The target was dynein light chain from Trichinella.

Target sequence: MSDHLEKFEKSLSEKYSRNVVILCQEMPNRYVALAVHVAAKGINRELPMEKIVDRIVEACTRAKGHSHWNCIAAPRFGFDVSYAEEYMLQFKIDNHSFLLFRTKEKCGNGEEE

Starting antibody Fv, with its heavy and light chains each numbered sequentially: VH: QVQLVQSGAEVKKPGSSVKVSCKASGGSLRYSLISWVRQAPGQGLEWMGWILFVIGATNYAQKFQGRVIITADESSNTAYMELNSLKSEDTAVYYCAKGLTTYESSGSYVFDGALDIWGQGTMVTVSS VL: DIVLTQTPLSLPVSLGDQASISCRSSQSLVYTDGDSYLHWYLQKPGQSPKLLIYKASNRASGVPDRFSGSGSGTDFTLKISRVEAEDLGVYFCSQSLDFDAITFGAGTKLELK

Computed backbone of the complex, before any changes:
């Protein structure tokens, strides 16, 4: 893990008083900070995980409009990625695992960019 | 409802490889976890690994690490499991199974790891 | 790996009996959401396994209410209130708390006396 990622991780963990771990980051720090913010706030408010993933997708959609955002949550969720989607983030907050990624919607009309 | 149909039975020699297919109808596997589980004759169930279709993410049981390759072809809605360096103890029925999605809403998914839809199984016999 | 121990390994019954099958885990299966990630499957002779119960106590779609699951943490029970002929087969418990190492119990064969 690079020093830059480690410092970013630590700052996020301190900000939310949670153990934030970034496992794979292929998106700008701005979107990472947004996703972690929404997830950590939802966890702190004890929202159901379903609501937390909905809020993450909604926040990312507002920040990068006309994009198809996807968020998957599961317990203890690790993996190797064999191909990359555009904008991908794998992170954990405590024991909650998240995978956030943007898909390019070119099937049909392509208007969901 | 999604249905999983697997390729037919295979007879293989020790040291060779087998590739079993698992094709879905009645729905897309794009946002699904597909697990492979095997069962030796008269024995219990053994998880081999899973794949998350949309990004090709895989996870393999430690026992099979280095011998198993799980892949997905989204265009044909098909998962594949390849097992290399076959031995007689690899004789088993190989199942694909779809993970239960306990929440699905426009872009949001939560998995609990239960396997709710299973293929019919593929017998692989390894003998000289 | 999380080890699941099923008892008994064979359970002879008469039709109409109540049946009870135990699964014990080597470590707690409770996730931070309060749920236990323990699932039950039935494999009838010559068939693929079928999901009966997920997360300890939730019946899967189409599963009769004579099947009930209970327990939390390390000790789990599957009960069949009145055994019918179609209930005969092998019952497996499985855990997914560790998505990186999903495991199954050895199975309990429910068979006629």
């Amino acid at each position: 893990m690079s020093d830059h990622l480690e410092k970013f991780e630590k700052s996020l963990s301190e900000k939310y008083s949670r153990n934030v771990v970034i496992l794979c980051q292929e998106m700008p720090n701005r979107y990472v900070a947004l996703a972690v913010h929404v997830a950590a706030k939802g966890i702190n408010r004890e929202l159901p995980m379903e609501k937390i993933v909905d809020r993450i997708v909604e926040a990312c959609t507002r920040a990068k409009g006309h994009s198809h955002w996807n968020c998957i949550a599961a317990p203890r969720f690790g993996f190797d990625v064999s191909y990359a989607e555009e904008y991908m983030l794998q992170f954990k907050i405590d024991n909650h695992s998240f995978l956030l990624f943007r898909t390019k919607e070119k099937c049909g009309n392509g208007e969901e960019e | 409802q999604v249905q999983l149909v697997q390729s037919g039975a295979e007879v293989k020699k020790p040291g060779s490889s087998v590739k079993v297919s698992c094709k879905a109808s009645g729905g897309s596997l794009r946002y699904s976890l597909i697990s492979w589980v095997r069962q030796a004759p008269g024995q219990g169930l053994e998880w081999m690994g899973w794949i998350l279709f949309v990004i090709g993410a895989t996870n393999y049981a430690q026992k099979f690490q280095g011998r198993v390759i799980i892949t997905a072809d989204e265009s044909s809605n098909t998962a594949y499991m390849e097992l290399n360096s076959l031995k007689s103890e690899d004789t088993a029925v190989y199942y694909c199974a779809k993970g239960l999605t306990t929440y699905e809403s426009s872009g949001s998914y939560v998995f609990d790891g239960a396997l709710d839809i299973w293929g019919q199984g593929t017998m692989v016999t390894v003998s000289s | 790996d999380i080890v699941l121990t099923q008892t008994p390994l064979s359970l002879p019954v008469s039709l109409g009996d109540q049946a009870s099958i135990s699964c014990r885990s080597s470590q707690s299966l409770v996730y931070t959401d309060g749920d236990s990630y323990l699932h039950w499957y039935l494999q009838k002779p010559g068939q693929s396994p079928k999901l009966l119960i997920y997360k300890a106590s939730n019946r899967a779609s189409g599963v009769p209410d004579r099947f009930s699951g209970s327990g939390s943490g390390t000790d789990f029970t599957l009960k069949i209130s009145r055994v019918e002929a179609e209930d005969l087969g092998v019952y497996f418990c499985s855990q997914s708390l560790d998505f990186d190492a999903i495991t199954f119990g050895a199975g309990t064969k429910l068979e006629l006396k």

Every effect reported here rests on a computed assessment of a predicted structure, and nothing was measured.

## Design 1: light Y31W

Light Y31, in CDR-L1, lay against target P75 and N95 and hydrogen-bonded to H96 and the N95 backbone. The predicted effect of swapping it for tryptophan was neutral for binding. The larger ring touched target A74 and P75 and kept only the backbone bond, while heavy Y31 lost contact with target F101. Gains and losses may have cancelled, and the swap was not kept.

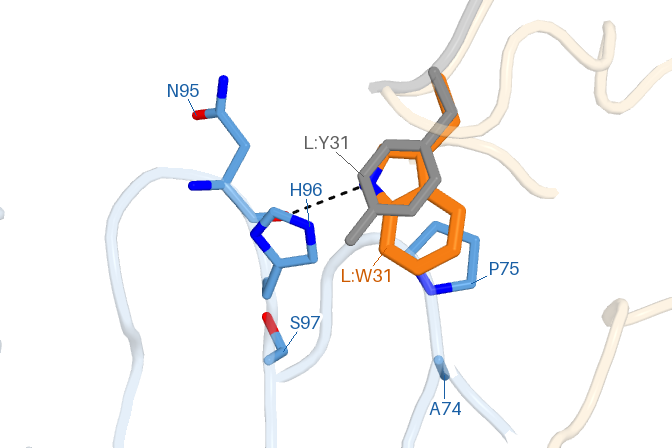
Light Y31W, with the old side chain in gray, the new one in orange, and target A74, P75, N95 and H96 in blue. In every panel, a dashed line is a polar contact in that particular model; only those that persist from model to model count as bonds in the text.

## Design 2: heavy V110E

Heavy V110, in CDR-H3, rested against M49 and E50 on a target helix. When V110E was introduced into the parent sequence (the best design so far), predicted binding weakened. The glutamate could not be placed reliably, so any explanation is tentative, but a negative charge would probably sit poorly beside a greasy methionine and another glutamate.

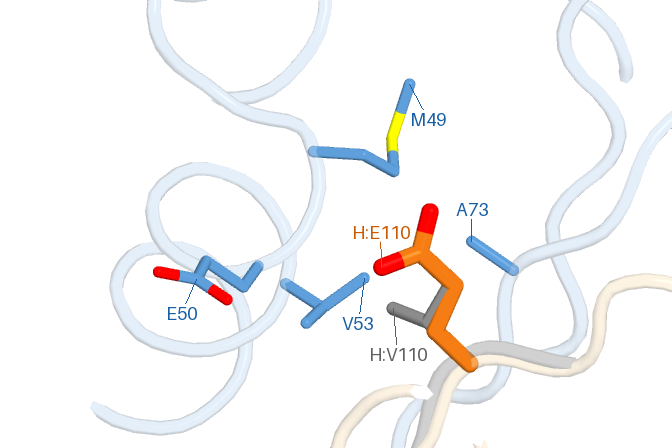
Heavy V110E beside target M49, E50, V53 and A73.

## Design 3: heavy I55V

In CDR-H2, heavy I55 touched the target's hydrophobic L99 and F101. The I55V design roughly matched the parent sequence in predicted binding and was set aside. Valine, one carbon smaller, still reached target F101 but not L99, suggesting that the L99 contact contributed little.

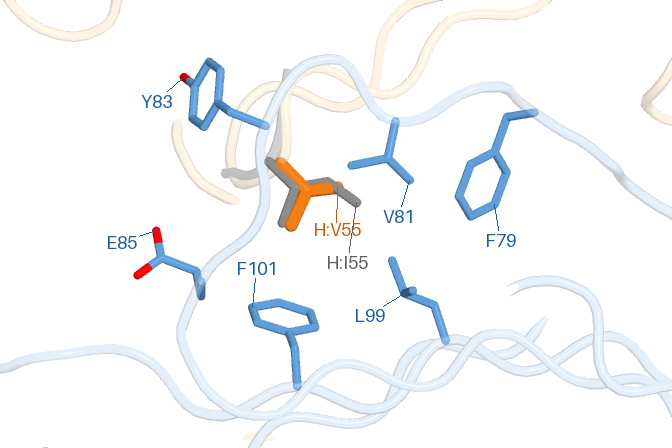
Heavy I55V among target F79, Y83, L99 and F101.

## Design 4: heavy T58I

Heavy T58, also in CDR-H2, shared a backbone hydrogen bond with target D80. The T58I variant's computed affinity was maintained, and the parent sequence stayed as it was. Isoleucine made the same bond, which probably explains the tie, since main-chain atoms can pair whether the side chain is polar or greasy.

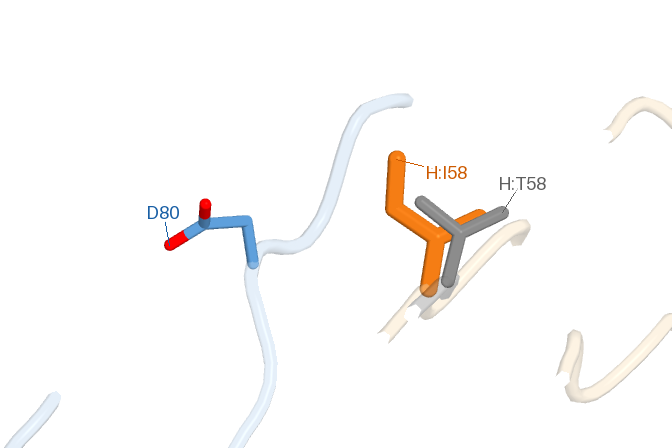
Heavy T58I next to target D80.

## Design 5: heavy T102S

Heavy T102 sat in CDR-H3 without any consistent contact with the target. With T102S, the modelled complex seemed more tightly bound, and this design became the parent sequence. Serine made no lasting contact either, so the contacts did not explain the gain. Removing a methyl group may have helped the loop settle, but that is a guess.

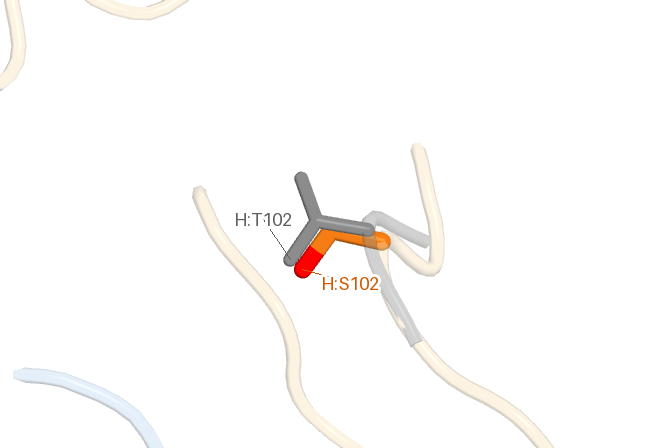
Heavy T102S, with no target residue near enough to draw.

## Design 6: heavy Y109K

Heavy Y109, in CDR-H3, paired its backbone with C71 and A73 of a target strand and laid its ring on I72. Once lysine took its place, binding was expected to decrease relative to the parent sequence. Both backbone bonds survived, but the I72 contact vanished, as did contacts from heavy Y31 and L33 to target N70, F101 and F77. The ring probably supplied hydrophobic cover that a flexible, charged side chain could not.

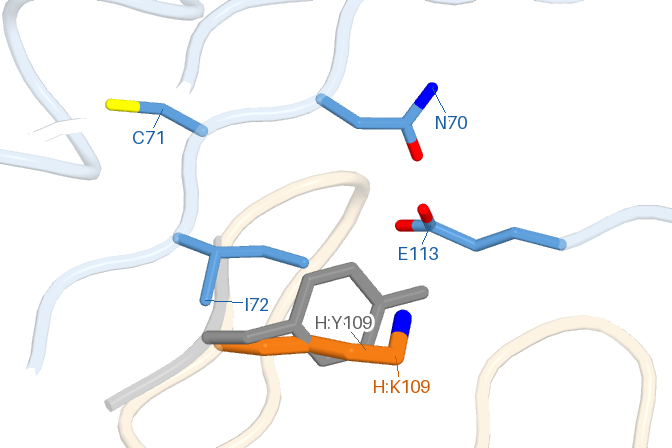
Heavy Y109K alongside target N70, C71 and I72.

## Design 7: heavy V54L

Heavy V54, in CDR-H2, leaned on target F101. Swapping it for leucine was predicted to be unfavorable for binding. The leucine's position was uncertain, leaving no contacts to explain the result. Both residues are hydrophobic, so shape is a plausible cause: the longer side chain may not have fitted where compact valine did.

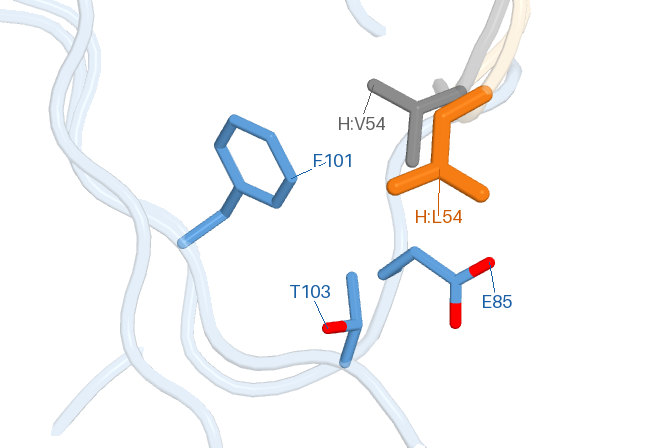
Heavy V54L near target E85, F101 and T103.

## Design 8: heavy Y103R

Heavy Y103, in CDR-H3, lay along target helix residues E50, V53 and D54 and hydrogen-bonded to D54. When Y103R entered the parent sequence, modelled binding weakened. Arginine touched target E50 and formed a salt bridge with D54, but no longer reached V53. Heavy S108 also lost its bonds to the helix backbone. Pairing charges apparently did not repay the loss of the ring's packing and those neighboring bonds.

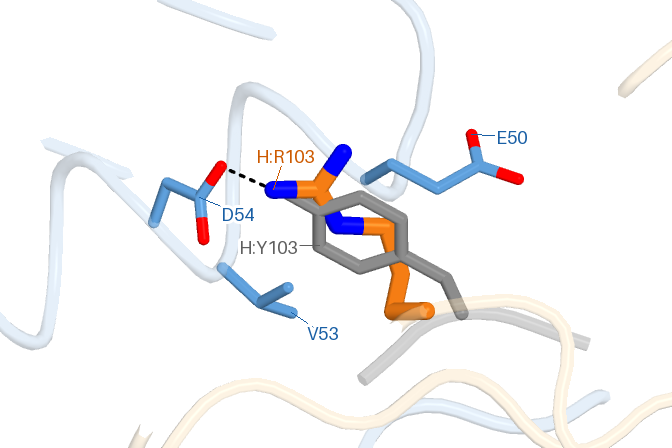
Heavy Y103R with target E50, V53 and D54.

## Design 9: light Y37K

Light Y37, in CDR-L1, sat against target P75. The Y37K design underperformed the parent sequence in predicted binding. Lysine only grazed the proline, and a few other contacts disappeared, including a backbone bond between light F99 and target R76. Aromatic rings pack well against proline, and lysine likely lacked the flat surface needed.

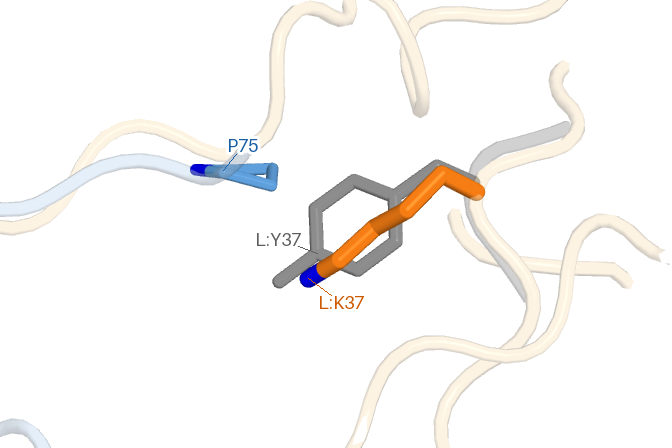
Light Y37K beside target P75.

## Design 10: light D100N

Light D100, in CDR-L3, hydrogen-bonded to the backbone of target G78. The D100N variant's predicted affinity increased, and the swap joined heavy T102S in the parent sequence. Asparagine kept the bond, while light T32 gained packing against target H96 and light F99 lost its backbone bond to target R76. That trade offered no clear explanation, though a neutral amide may be easier to bury than a charged carboxylate.

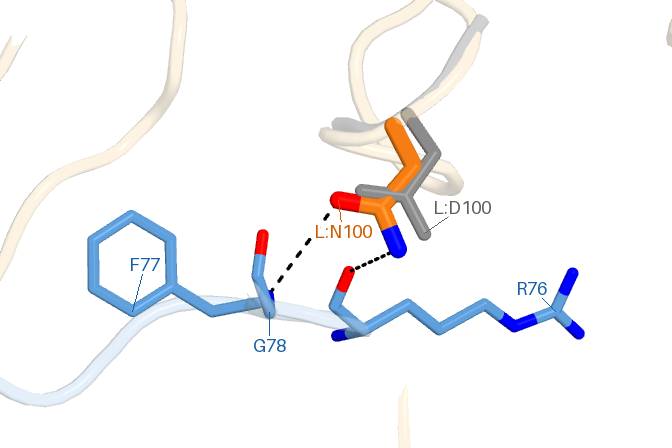
Light D100N near target R76, F77 and G78.

## Design 11: light Y31V

Light Y31 now touched target P75 and N95 and bonded to the N95 backbone. With Y31V, the predicted complex seemed more tightly bound, and the swap was carried forward. Valine gave up the bond and nestled against target N95 and H96. Nearby, light D33 reached target H96, and light L97 gained a backbone bond to target R76. Since tryptophan had made little difference here earlier, a smaller residue may have helped by letting the light-chain loops settle closer.

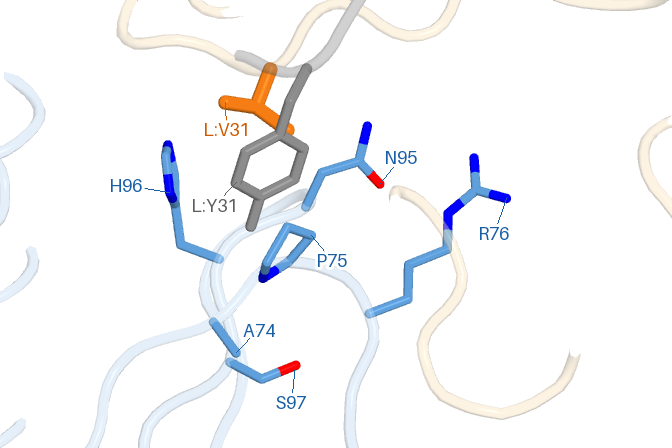
Light Y31V among target P75, R76, N95 and H96.

## Design 12: heavy S108I

Heavy S108, in CDR-H3, was tucked against target V53 and D54, hydrogen-bonding to the V53 backbone and to D54. Once isoleucine replaced it, binding was expected to fall far below that of the parent sequence. Isoleucine touched target V53, D54 and V57 but made neither bond, and heavy Y103 lost contact with target V53. Losing the small hydroxyl group and adding bulk probably both hurt.

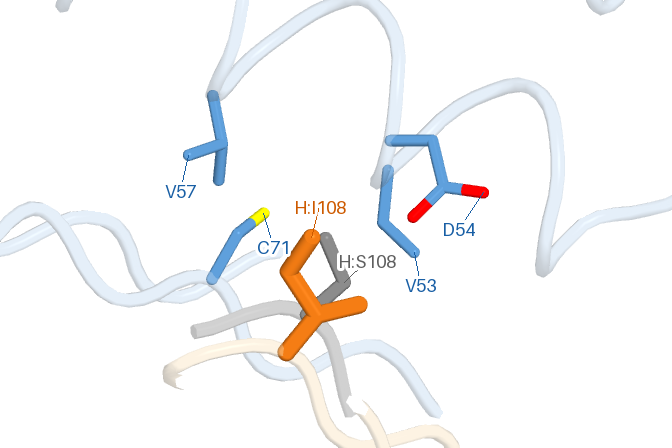
Heavy S108I with target V53, D54, V57 and C71.

## Design 13: light T32V

Light T32, in CDR-L1, hydrogen-bonded to target H96. The computed effect of a swap to similarly shaped valine was neutral for binding, so threonine stayed. Valine lay against target I43 and H96 and bonded to N95 through its backbone, while light D33 lost its contact with target H96. The new interactions seem to have roughly balanced the old ones.

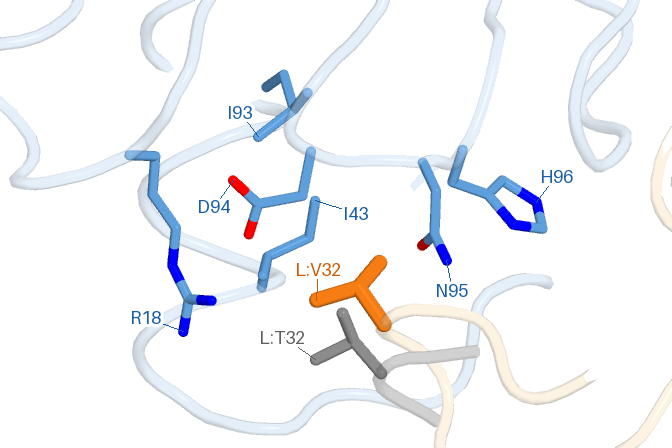
Light T32V near target I43, N95 and H96.

## Design 14: heavy I55V

In the updated parent sequence, heavy I55 contacted target F79, Y83 and F101. When I55V was introduced into this background, predicted binding was left essentially unchanged, and the swap was again passed over. Valine held on to target F79 and F101 but not Y83, and light D98 gained a salt bridge with target R76. Isoleucine's extra carbon again looked dispensable.

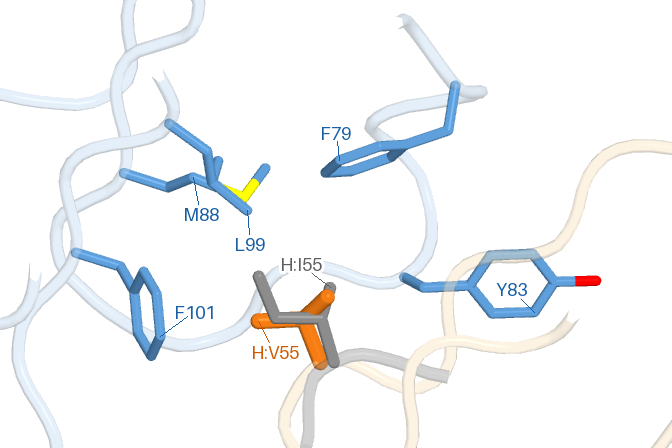
Heavy I55V beside target F79, Y83, M88, L99 and F101.

## Design 15: heavy I55L

Heavy I55, still facing those three aromatic target residues, was next swapped for leucine. This design about matched the parent sequence in modelled binding and was not adopted. Leucine kept all three contacts and added target L99. Together with the valine results, this suggested a forgiving hydrophobic patch where an extra contact brought no clear benefit.

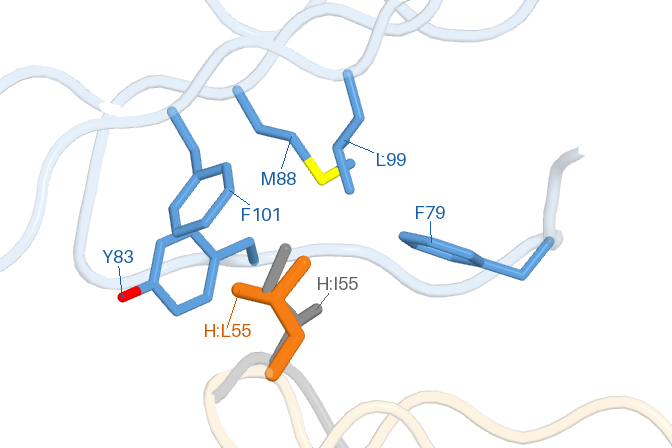
Heavy I55L among target F79, Y83, M88, L99 and F101.

## Design 16: heavy S108Y

Heavy S108, with its hydrogen bonds to target V53 and D54, was swapped for tyrosine. The variant's predicted affinity decreased sharply. The ring touched target V53, D54, V57 and C71, yet its hydroxyl replaced neither bond. As with isoleucine, more packing did not compensate, which suggests that this site needed a hydroxyl held close to the binder's backbone.

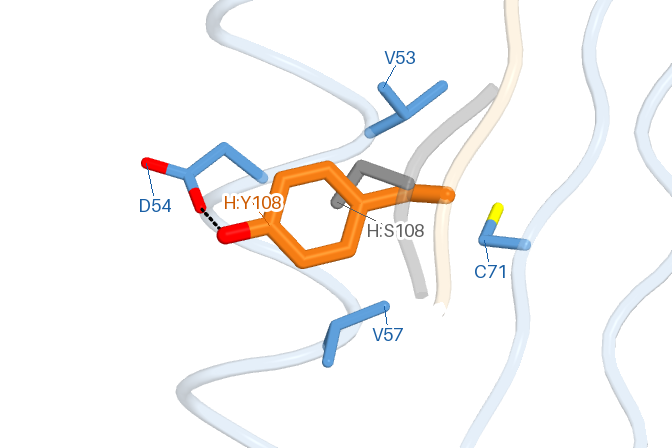
Heavy S108Y beside target V53, D54, V57 and C71.

## What the predictions favored

The best overall was design 11, which combined heavy T102S, light D100N and light Y31V. Its predicted binding was far better than the starting antibody's, and its interface was modelled with moderate confidence.

Final sequence: VH: QVQLVQSGAEVKKPGSSVKVSCKASGGSLRYSLISWVRQAPGQGLEWMGWILFVIGATNYAQKFQGRVIITADESSNTAYMELNSLKSEDTAVYYCAKGLTSYESSGSYVFDGALDIWGQGTMVTVSS VL: DIVLTQTPLSLPVSLGDQASISCRSSQSLVVTDGDSYLHWYLQKPGQSPKLLIYKASNRASGVPDRFSGSGSGTDFTLKISRVEAEDLGVYFCSQSLDFNAITFGAGTKLELK

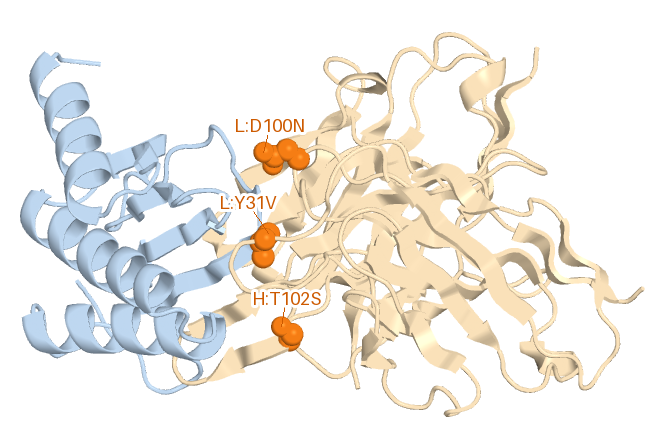
The whole final complex, with the target in pale blue, the binder in pale orange and the changed side chains as orange spheres.

The predictions favored a CDR-H3 that paired the backbones of heavy G107, Y109 and F111 with target C71 and A73 while also gripping the helix around D54. The most sensitive position tested was heavy 108, where a small, hydrogen-bonding serine did far better than either bulkier replacement. Tyrosines at heavy 103 and 109 and light 37, along with hydrophobic valine at heavy 110, each beat a charged substitute. Serine was preferred at heavy 102 for reasons that remained unclear.

In CDR-H2, heavy W50, L52, V54 and I55 covered the hydrophobic surface around target I72, F77, F79 and F101. Heavy 54 preferred compact valine to leucine, whereas heavy 55 accepted valine, leucine or isoleucine. Against the target's loops, the predictions favored a small hydrophobic residue at light 31 and a neutral hydrogen-bonding one at light 100. Above all, they argued against putting charges at packing positions, even to gain a salt bridge, and against trading the hydrogen bonds of heavy S108 for bulk.